# Fitting an antibody Fv to a UPF0223 family protein

How do you grip a surface that mixes positive charge with greasy patches? This site on a UPF0223 family protein from Lactobacillaceae is mostly helical, with lysines and an arginine set among tyrosines, isoleucines and a short proline-methionine loop. Salt bridges and hydrophobic packing are both possible, and each carries a cost in displacing water.

Target sequence: MKKENNNYEYPIDYDWSTEEITNIIKFYNVIEEAYEGGVDKNKLLSAYNDFRKIVPMKMDQNNLSKRFETESGYSIYKVIKAAQGATIEYIKF

Starting Fv: VH: EVQLVESGGGLVQPGGSLRLSCAASGFTITYFDMHWVRQAPGKGLEWVGLINPNDGRTIYDPKFQDRATISADNSKNTAYLQMNSLRAEDTAVYYCARQDFYPIDYWGQGTLVTVSS VL: DIQMTQSPSSLSASVGDRVTITCRASRDIDDNLNWYQQKPGKAPKVLIYYADDLEEGVPSRFSGSGSGTDYTLTISSLQPEDFATYYCLQDVDNVATFGQGTKVEIK

A model of the two together, with the target as the first chain:
Amino acid sequence: MKKENNNYEYPIDYDWSTEEITNIIKFYNVIEEAYEGGVDKNKLLSAYNDFRKIVPMKMDQNNLSKRFETESGYSIYKVIKAAQGATIEYIKF
Amino acid sequence: EVQLVESGGGLVQPGGSLRLSCAASGFTITYFDMHWVRQAPGKGLEWVGLINPNDGRTIYDPKFQDRATISADNSKNTAYLQMNSLRAEDTAVYYCARQDFYPIDYWGQGTLVTVSS
Amino acid sequence: DIQMTQSPSSLSASVGDRVTITCRASRDIDDNLNWYQQKPGKAPKVLIYYADDLEEGVPSRFSGSGSGTDYTLTISSLQPEDFATYYCLQDVDNVATFGQGTKVEIK
Repeated sequence: MKKENNNYEYPIDYDWSTEEITNIIKFYNVIEEAYEGGVDKNKLLSAYNDFRKIVPMKMDQNNLSKRFETESGYSIYKVIKAAQGATIEYIKF
Repeated sequence: EVQLVESGGGLVQPGGSLRLSCAASGFTITYFDMHWVRQAPGKGLEWVGLINPNDGRTIYDPKFQDRATISADNSKNTAYLQMNSLRAEDTAVYYCARQDFYPIDYWGQGTLVTVSS
Repeated sequence: DIQMTQSPSSLSASVGDRVTITCRASRDIDDNLNWYQQKPGKAPKVLIYYADDLEEGVPSRFSGSGSGTDYTLTISSLQPEDFATYYCLQDVDNVATFGQGTKVEIK
């Protein structure tokens, strides 16, 4: 799946349902928002927990995150770490 | 500031049980996998298991699965390790730790459990 | 169950030396390998995640490399504060396994 503005493709497992793919893309979108203009902390962490339900295996999470970072330049780990340590409701990179 | 504080260690008799607590502050445990890792005196790190407090899913190293139980109380932001049928080789410092996305990135100071007759 | 074999078990080196520590997994772990430092009386801290990514705040003299079953932690110029025990950890399939550790002593 392709993002128009940065001309890169989202890592997608085509064994996922439409609903699962939608939630995974929402997760990628909140990571992008964190880098590109800021995102609500609770929106980001909620999307992260939905991602963890869909991708329960650590190996698969890591593979997707690395592929996403290779394409986008954005680190999911750094964004999530910042959100989980933040005392304010807004995360911006 | 992120903190993990283990408690509940001490002296236990062989065959006994213990329940360790890991009180978290500075973050909400439901967004992490919470791990228990132990280290016998002079020895290496040994993974016991984890819980995902958001959905209650637990995973254990098979050597502990029959006698260890990991749980969480999200209202107290606290994870627990229950171990039964303790033996001398269970003497160790017990750490709790959180796993942020890739690594276990923050550890508590540990609590010592001594199993002695 | 994945076995992690870490070597050497201990080493002594001088300040400024290049130090390498290796971990071998019993099967391919696809870069799901982290490195930890533990100083005496302290909890471990992460150095390297996903085989070769440096954790924020960790000095650049630390680096990770490898793939498949064979992974290496390198300290390019050993410093006095690097006296510690180092562990690799794999977390493939959600079951984590530590290597046995490598104790680094500064001469």

All structures and outcomes here are computational predictions, and none has been measured experimentally. Numbering is sequential along each chain. Antibody residues carry VH or VL, and the rest belong to the target. Each mutant is built on, and compared with, the current lead, initially the starting Fv.

## VH Phe32Tyr and VH Phe101Ile

This pair is expected to give a stronger binder and becomes the current lead. In CDR-H1, VH Tyr32 keeps the backbone hydrogen bond to Arg52 and the packing on Gln84. In CDR-H3, VH Phe101 lies against Tyr48, Phe51, Gln61, Ser65, Ile76 and Tyr77, whereas isoleucine retains only Tyr48 and Ile76 and loses a backbone bond to Lys58. VH Asp33 gains a salt bridge to Lys58. The reduced packing doesn't explain the gain, and neither replacement can be credited alone.

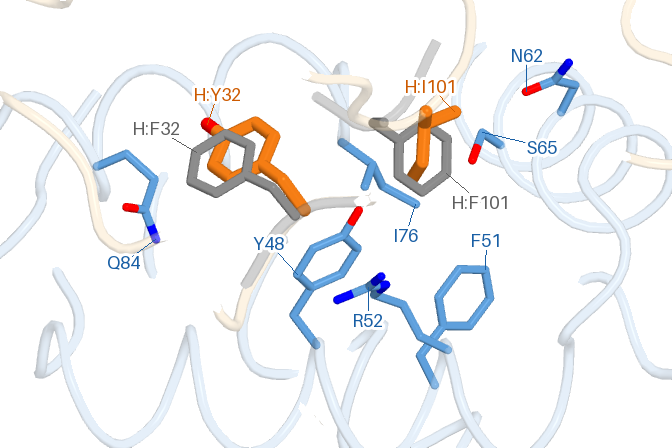
VH Phe101Ile and VH Phe32Tyr near Tyr48, Arg52, Ile76 and Gln84, with old side chains gray, new ones orange and target residues blue. Only one of the repeated predictions is pictured each time, with dashes for its possible hydrogen bonds; the text counts only contacts that most of the models share.

## VH Asp100Ser

VH Asp100Ser scores above the current lead and is carried forward. The CDR-H3 aspartate presses against Tyr77 and Ile80, while serine instead makes a backbone hydrogen bond to Lys58. VH Asp105 trades its Lys81 salt bridge for packing on Tyr77. Removing a carboxylate from hydrophobic surroundings plausibly helps.

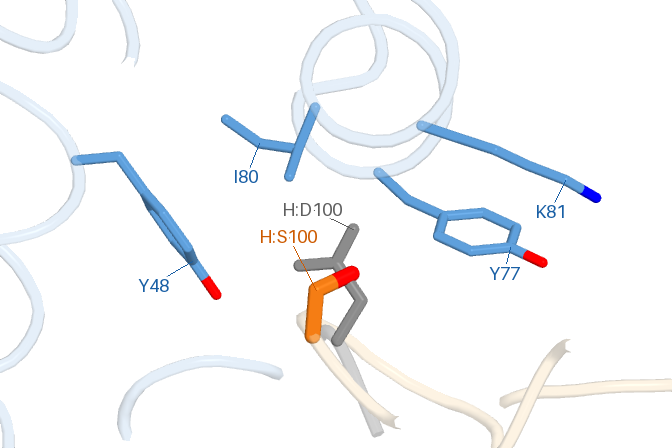
VH Asp100Ser with Tyr48, Tyr77, Ile80 and Lys81.

## VH Gly26Tyr and VL Asn94Phe

The double mutant scores level with the current lead, which stays. VH position 26 only grazes Gln84 either way. In CDR-L3, VL Phe94 keeps contact with Met57 but gives up the asparagine's hydrogen bonds to the Pro56 and Lys58 backbone. Those bonds may be dispensable, or their loss offset.

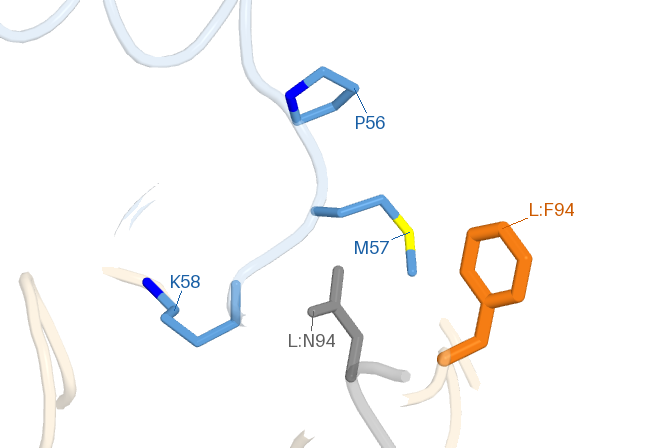
VL Asn94Phe beside Pro56, Met57 and Lys58.

## VH Tyr102Ser

With VH Tyr102Ser, the Fv is expected to be a weaker binder, so the tyrosine stays. This CDR-H3 ring rests on Asn62 and Tyr77, and the residue hydrogen-bonds to the Lys66 backbone. Serine still bonds to Asn62 and touches Tyr77, but loses the Asn62 packing and the Lys66 bond. It is probably too small to fill the space.

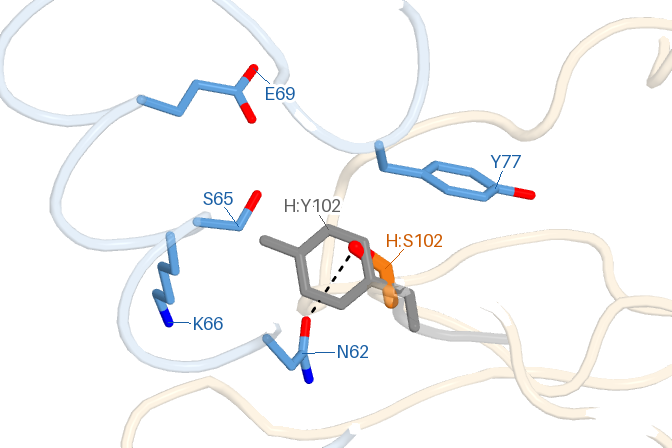
VH Tyr102Ser among Asn62, Ser65, Lys66, Glu69 and Tyr77.

## VH Tyr32Glu

VH Tyr32Glu scores below the current lead and is dropped. Glutamate keeps the packing on Gln84 and adds a hydrogen bond to it, plus a backbone bond to Arg52. Meanwhile VH Tyr31 leaves Gln84, and VH Asp105 moves from Tyr77 back to Lys81. The extra polar contacts may not repay the loss of a ring and the partial burial of a charge.

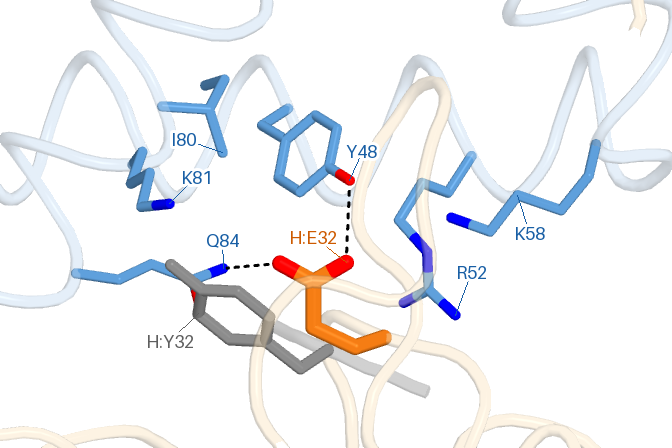
VH Tyr32Glu with Arg52, Lys81 and Gln84.

## VL Tyr50Leu and VL Val92Ile

Together these are expected to make a weaker binder, and neither is kept. VL Tyr50 in CDR-L2 lies against Asn62 and Lys66, which leucine hardly reaches. In CDR-L3, the contact of VL position 92 with Met59 also fades. Both spots loosen, but this mutant cannot apportion the cost.

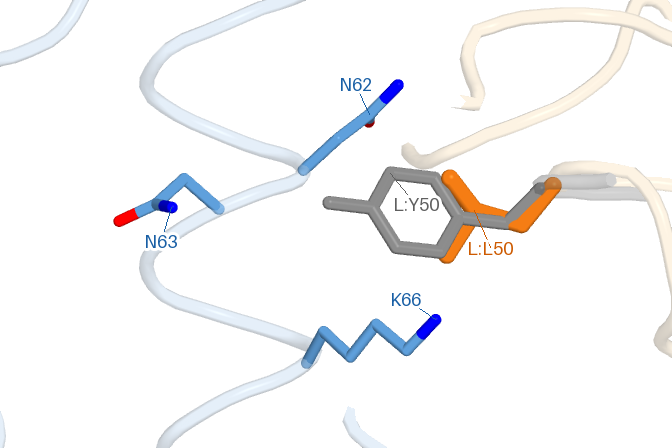
VL Tyr50Leu near Asn62, Asn63 and Lys66.

## VL Tyr50Trp

VL Tyr50Trp is expected to bind about as well as the current lead and is not adopted. The indole covers Asn62 and Lys66 just as tyrosine does, so the larger ring finds no new partner.

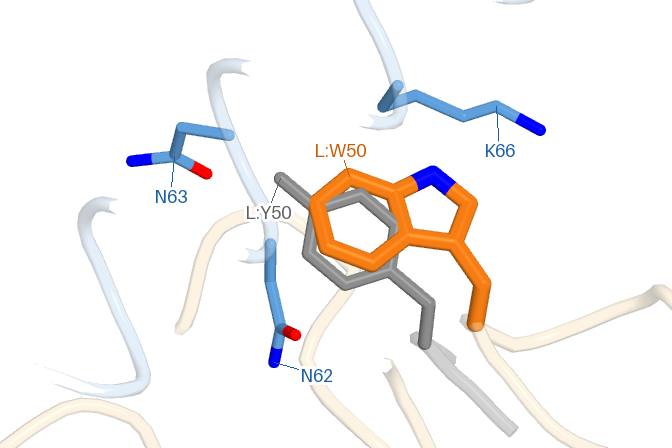
VL Tyr50Trp near Asn62, Asn63 and Lys66.

## VH Arg57Ile and VL Tyr50Ala

This mutant scores on a par with the current lead, which is retained. VH Arg57 in CDR-H2 only brushes Pro56, and neither new residue holds a lasting contact. The salt bridge from VL Asp53 to Lys66 disappears, while VL Asp30 bonds to Asn63 and VH Tyr102 to the Asn62 backbone, perhaps compensating. Since alanine is tolerated here, lost ring packing alone is unlikely to explain the leucine mutant.

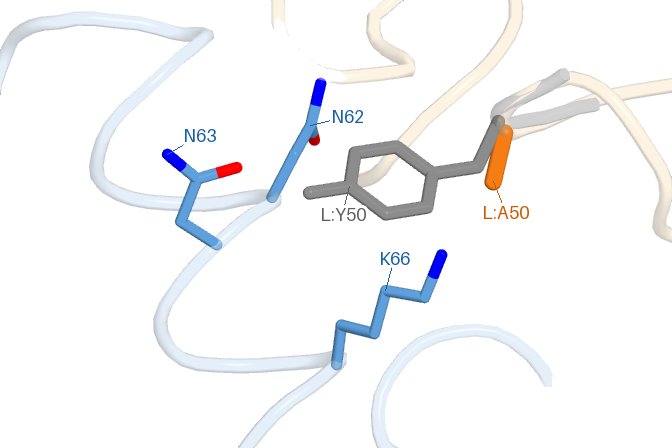
VL Tyr50Ala near Asn62, Asn63 and Lys66.

## VH Ile101Phe and VH Tyr102Arg

The combination scores far below the current lead and is discarded. Restoring VH Phe101 broadens the packing to include Phe51, Ser65, Ile76 and Ile80. However, VH Arg102 loses tyrosine's contacts with Asn62 and, though it bonds to Ser65, puts a positive charge close to Lys66. Repulsion is a likely contributor, but the phenylalanine may share the blame.

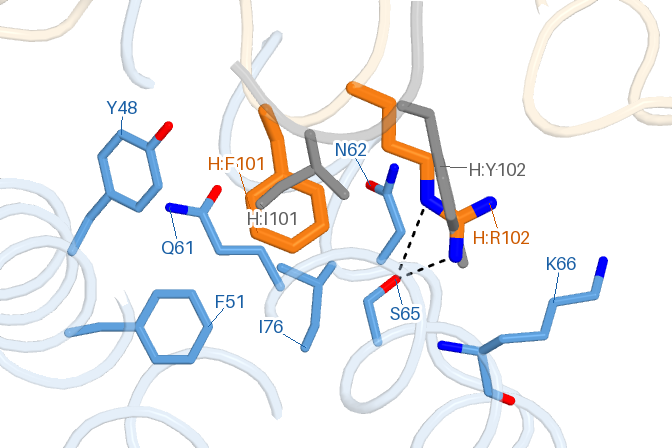
VH Ile101Phe and VH Tyr102Arg with Tyr48, Phe51, Asn62, Lys66 and Ile76.

## VL Asp53Glu

Predicted binding is essentially unchanged by VL Asp53Glu, so aspartate remains. Both acids form a salt bridge from CDR-L2 to Lys66, whose flexible side chain can presumably accommodate either length.

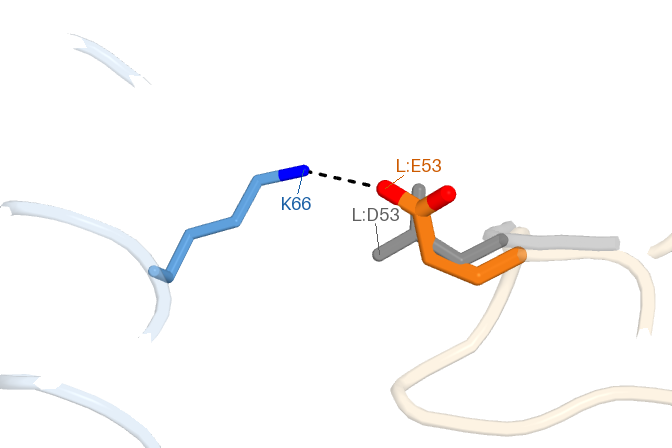
VL Asp53Glu opposite Lys66.

## VL Val92Ile

On its own, VL Val92Ile scores even with the current lead and is left out. Either side chain sits against Met59. This points to VL Tyr50Leu, alone or in combination, as the source of the earlier drop.

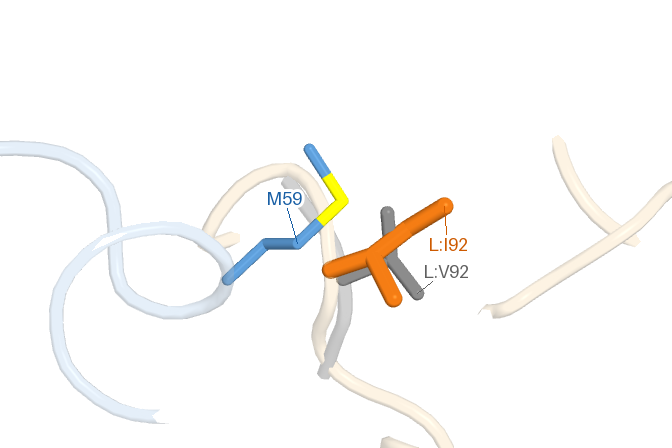
VL Val92Ile beside Met59.

## VH Phe27Asn and VL Asn32Ser

These replacements leave expected binding about where it was, and the current lead stands. VH position 27 largely lets go of Gln84. In CDR-L1, serine loses the asparagine's packing on Met59 and hydrogen bond to Asn62. Neither original contact appears essential.

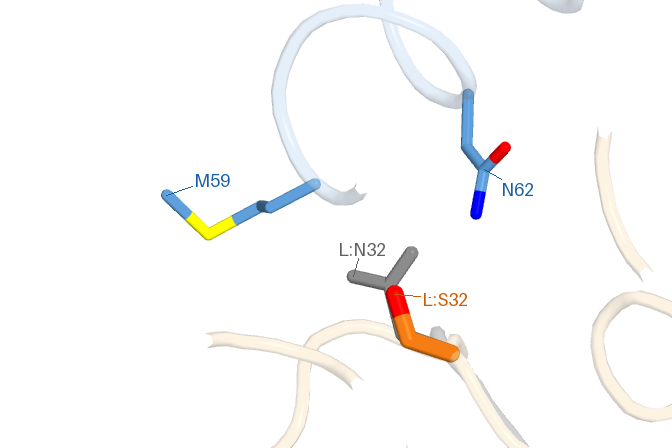
VL Asn32Ser with Met59 and Asn62.

## VH Asp33Phe

The VH Asp33Phe mutant is expected to be a stronger binder and takes over as the current lead. The CDR-H1 aspartate forms salt bridges with Arg52 and Lys58. Phenylalanine gives up both and nestles against Pro56, Met57, Lys58 and Gln61. Nearby, VH Leu50 now contacts Lys58 and VH Asn52 bonds to the Pro56 backbone. Covering this loop and lysine's hydrocarbon stem seems to be worth more than pairing the charges.

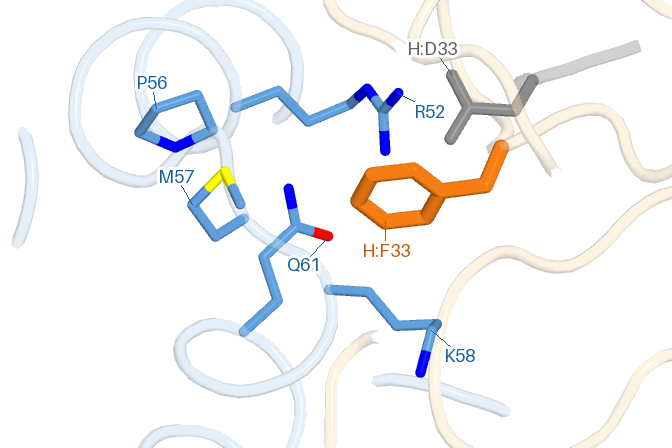
VH Asp33Phe with Arg52, Pro56, Met57, Lys58 and Gln61.

## VH Tyr102Phe

VH Tyr102Phe scores much the same as the current lead, and tyrosine is kept. Phenylalanine still lies on Asn62, Ser65 and Lys66, but loses the Tyr77 contact and hydrogen bonds to Glu69 and the Ser65 and Lys66 backbone. Taken with the serine and arginine mutants, this suggests that the ring matters more than its hydroxyl.

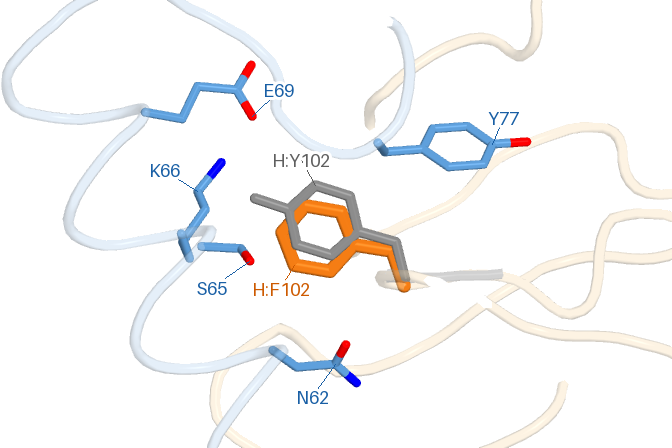
VH Tyr102Phe among Asn62, Ser65, Lys66, Glu69 and Tyr77.

## VH Phe33Leu and VL Val92Leu

A weaker binder is expected from this pair, so it is set aside. VH Leu33 reaches only Lys58, abandoning Pro56, Met57 and Gln61, and VH Tyr31 and VH Tyr32 lose backbone bonds. VL Leu92 sits more firmly on Met59. Lost coverage of the loop is the likelier cause, though the replacements are not separated.

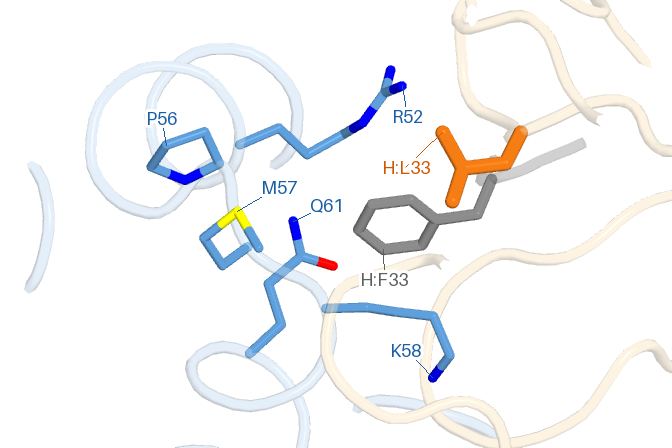
VH Phe33Leu with Arg52, Pro56, Met57, Lys58 and Gln61.

## What the target wants from a binder

The best design combines VH Phe32Tyr, VH Asp33Phe, VH Asp100Ser and VH Phe101Ile. It scores far above the starting Fv, and its interface is modelled with confidence.

Final Fv: VH: EVQLVESGGGLVQPGGSLRLSCAASGFTITYYFMHWVRQAPGKGLEWVGLINPNDGRTIYDPKFQDRATISADNSKNTAYLQMNSLRAEDTAVYYCARQSIYPIDYWGQGTLVTVSS VL: DIQMTQSPSSLSASVGDRVTITCRASRDIDDNLNWYQQKPGKAPKVLIYYADDLEEGVPSRFSGSGSGTDYTLTISSLQPEDFATYYCLQDVDNVATFGQGTKVEIK

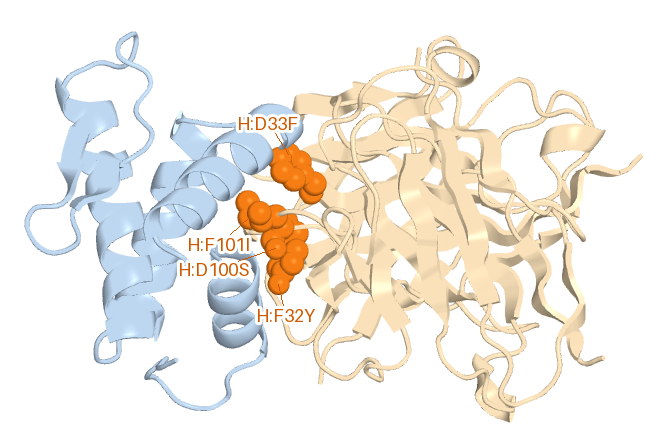
The final complex, with the target pale blue, the Fv pale orange and side chains that differ from the start as orange spheres.

The predictions favor aromatic rings at VH 33 over the Pro56 to Lys58 loop, at VH 32 against Gln84, and at VH 102 along Asn62, Ser65 and Lys66. They prefer small, neutral serine to aspartate at VH 100. Isoleucine serves at VH 101, beside Gln61 and Tyr77, though its benefit is never isolated.

VL is more forgiving, accepting either acid at 53, valine or isoleucine at 92, and tyrosine or tryptophan at 50, although leucine there is suspect. Its remaining salt bridges run from VL Glu55 to Lys81 and from VL Asp91 to Lys58.

The models argue against shrinking VH 102 or, probably, giving it a positive charge near Lys66. They also disfavor acids at VH 32, 33 and 100: basic as this surface is, those positions are predicted to do better with uncharged side chains that fit it.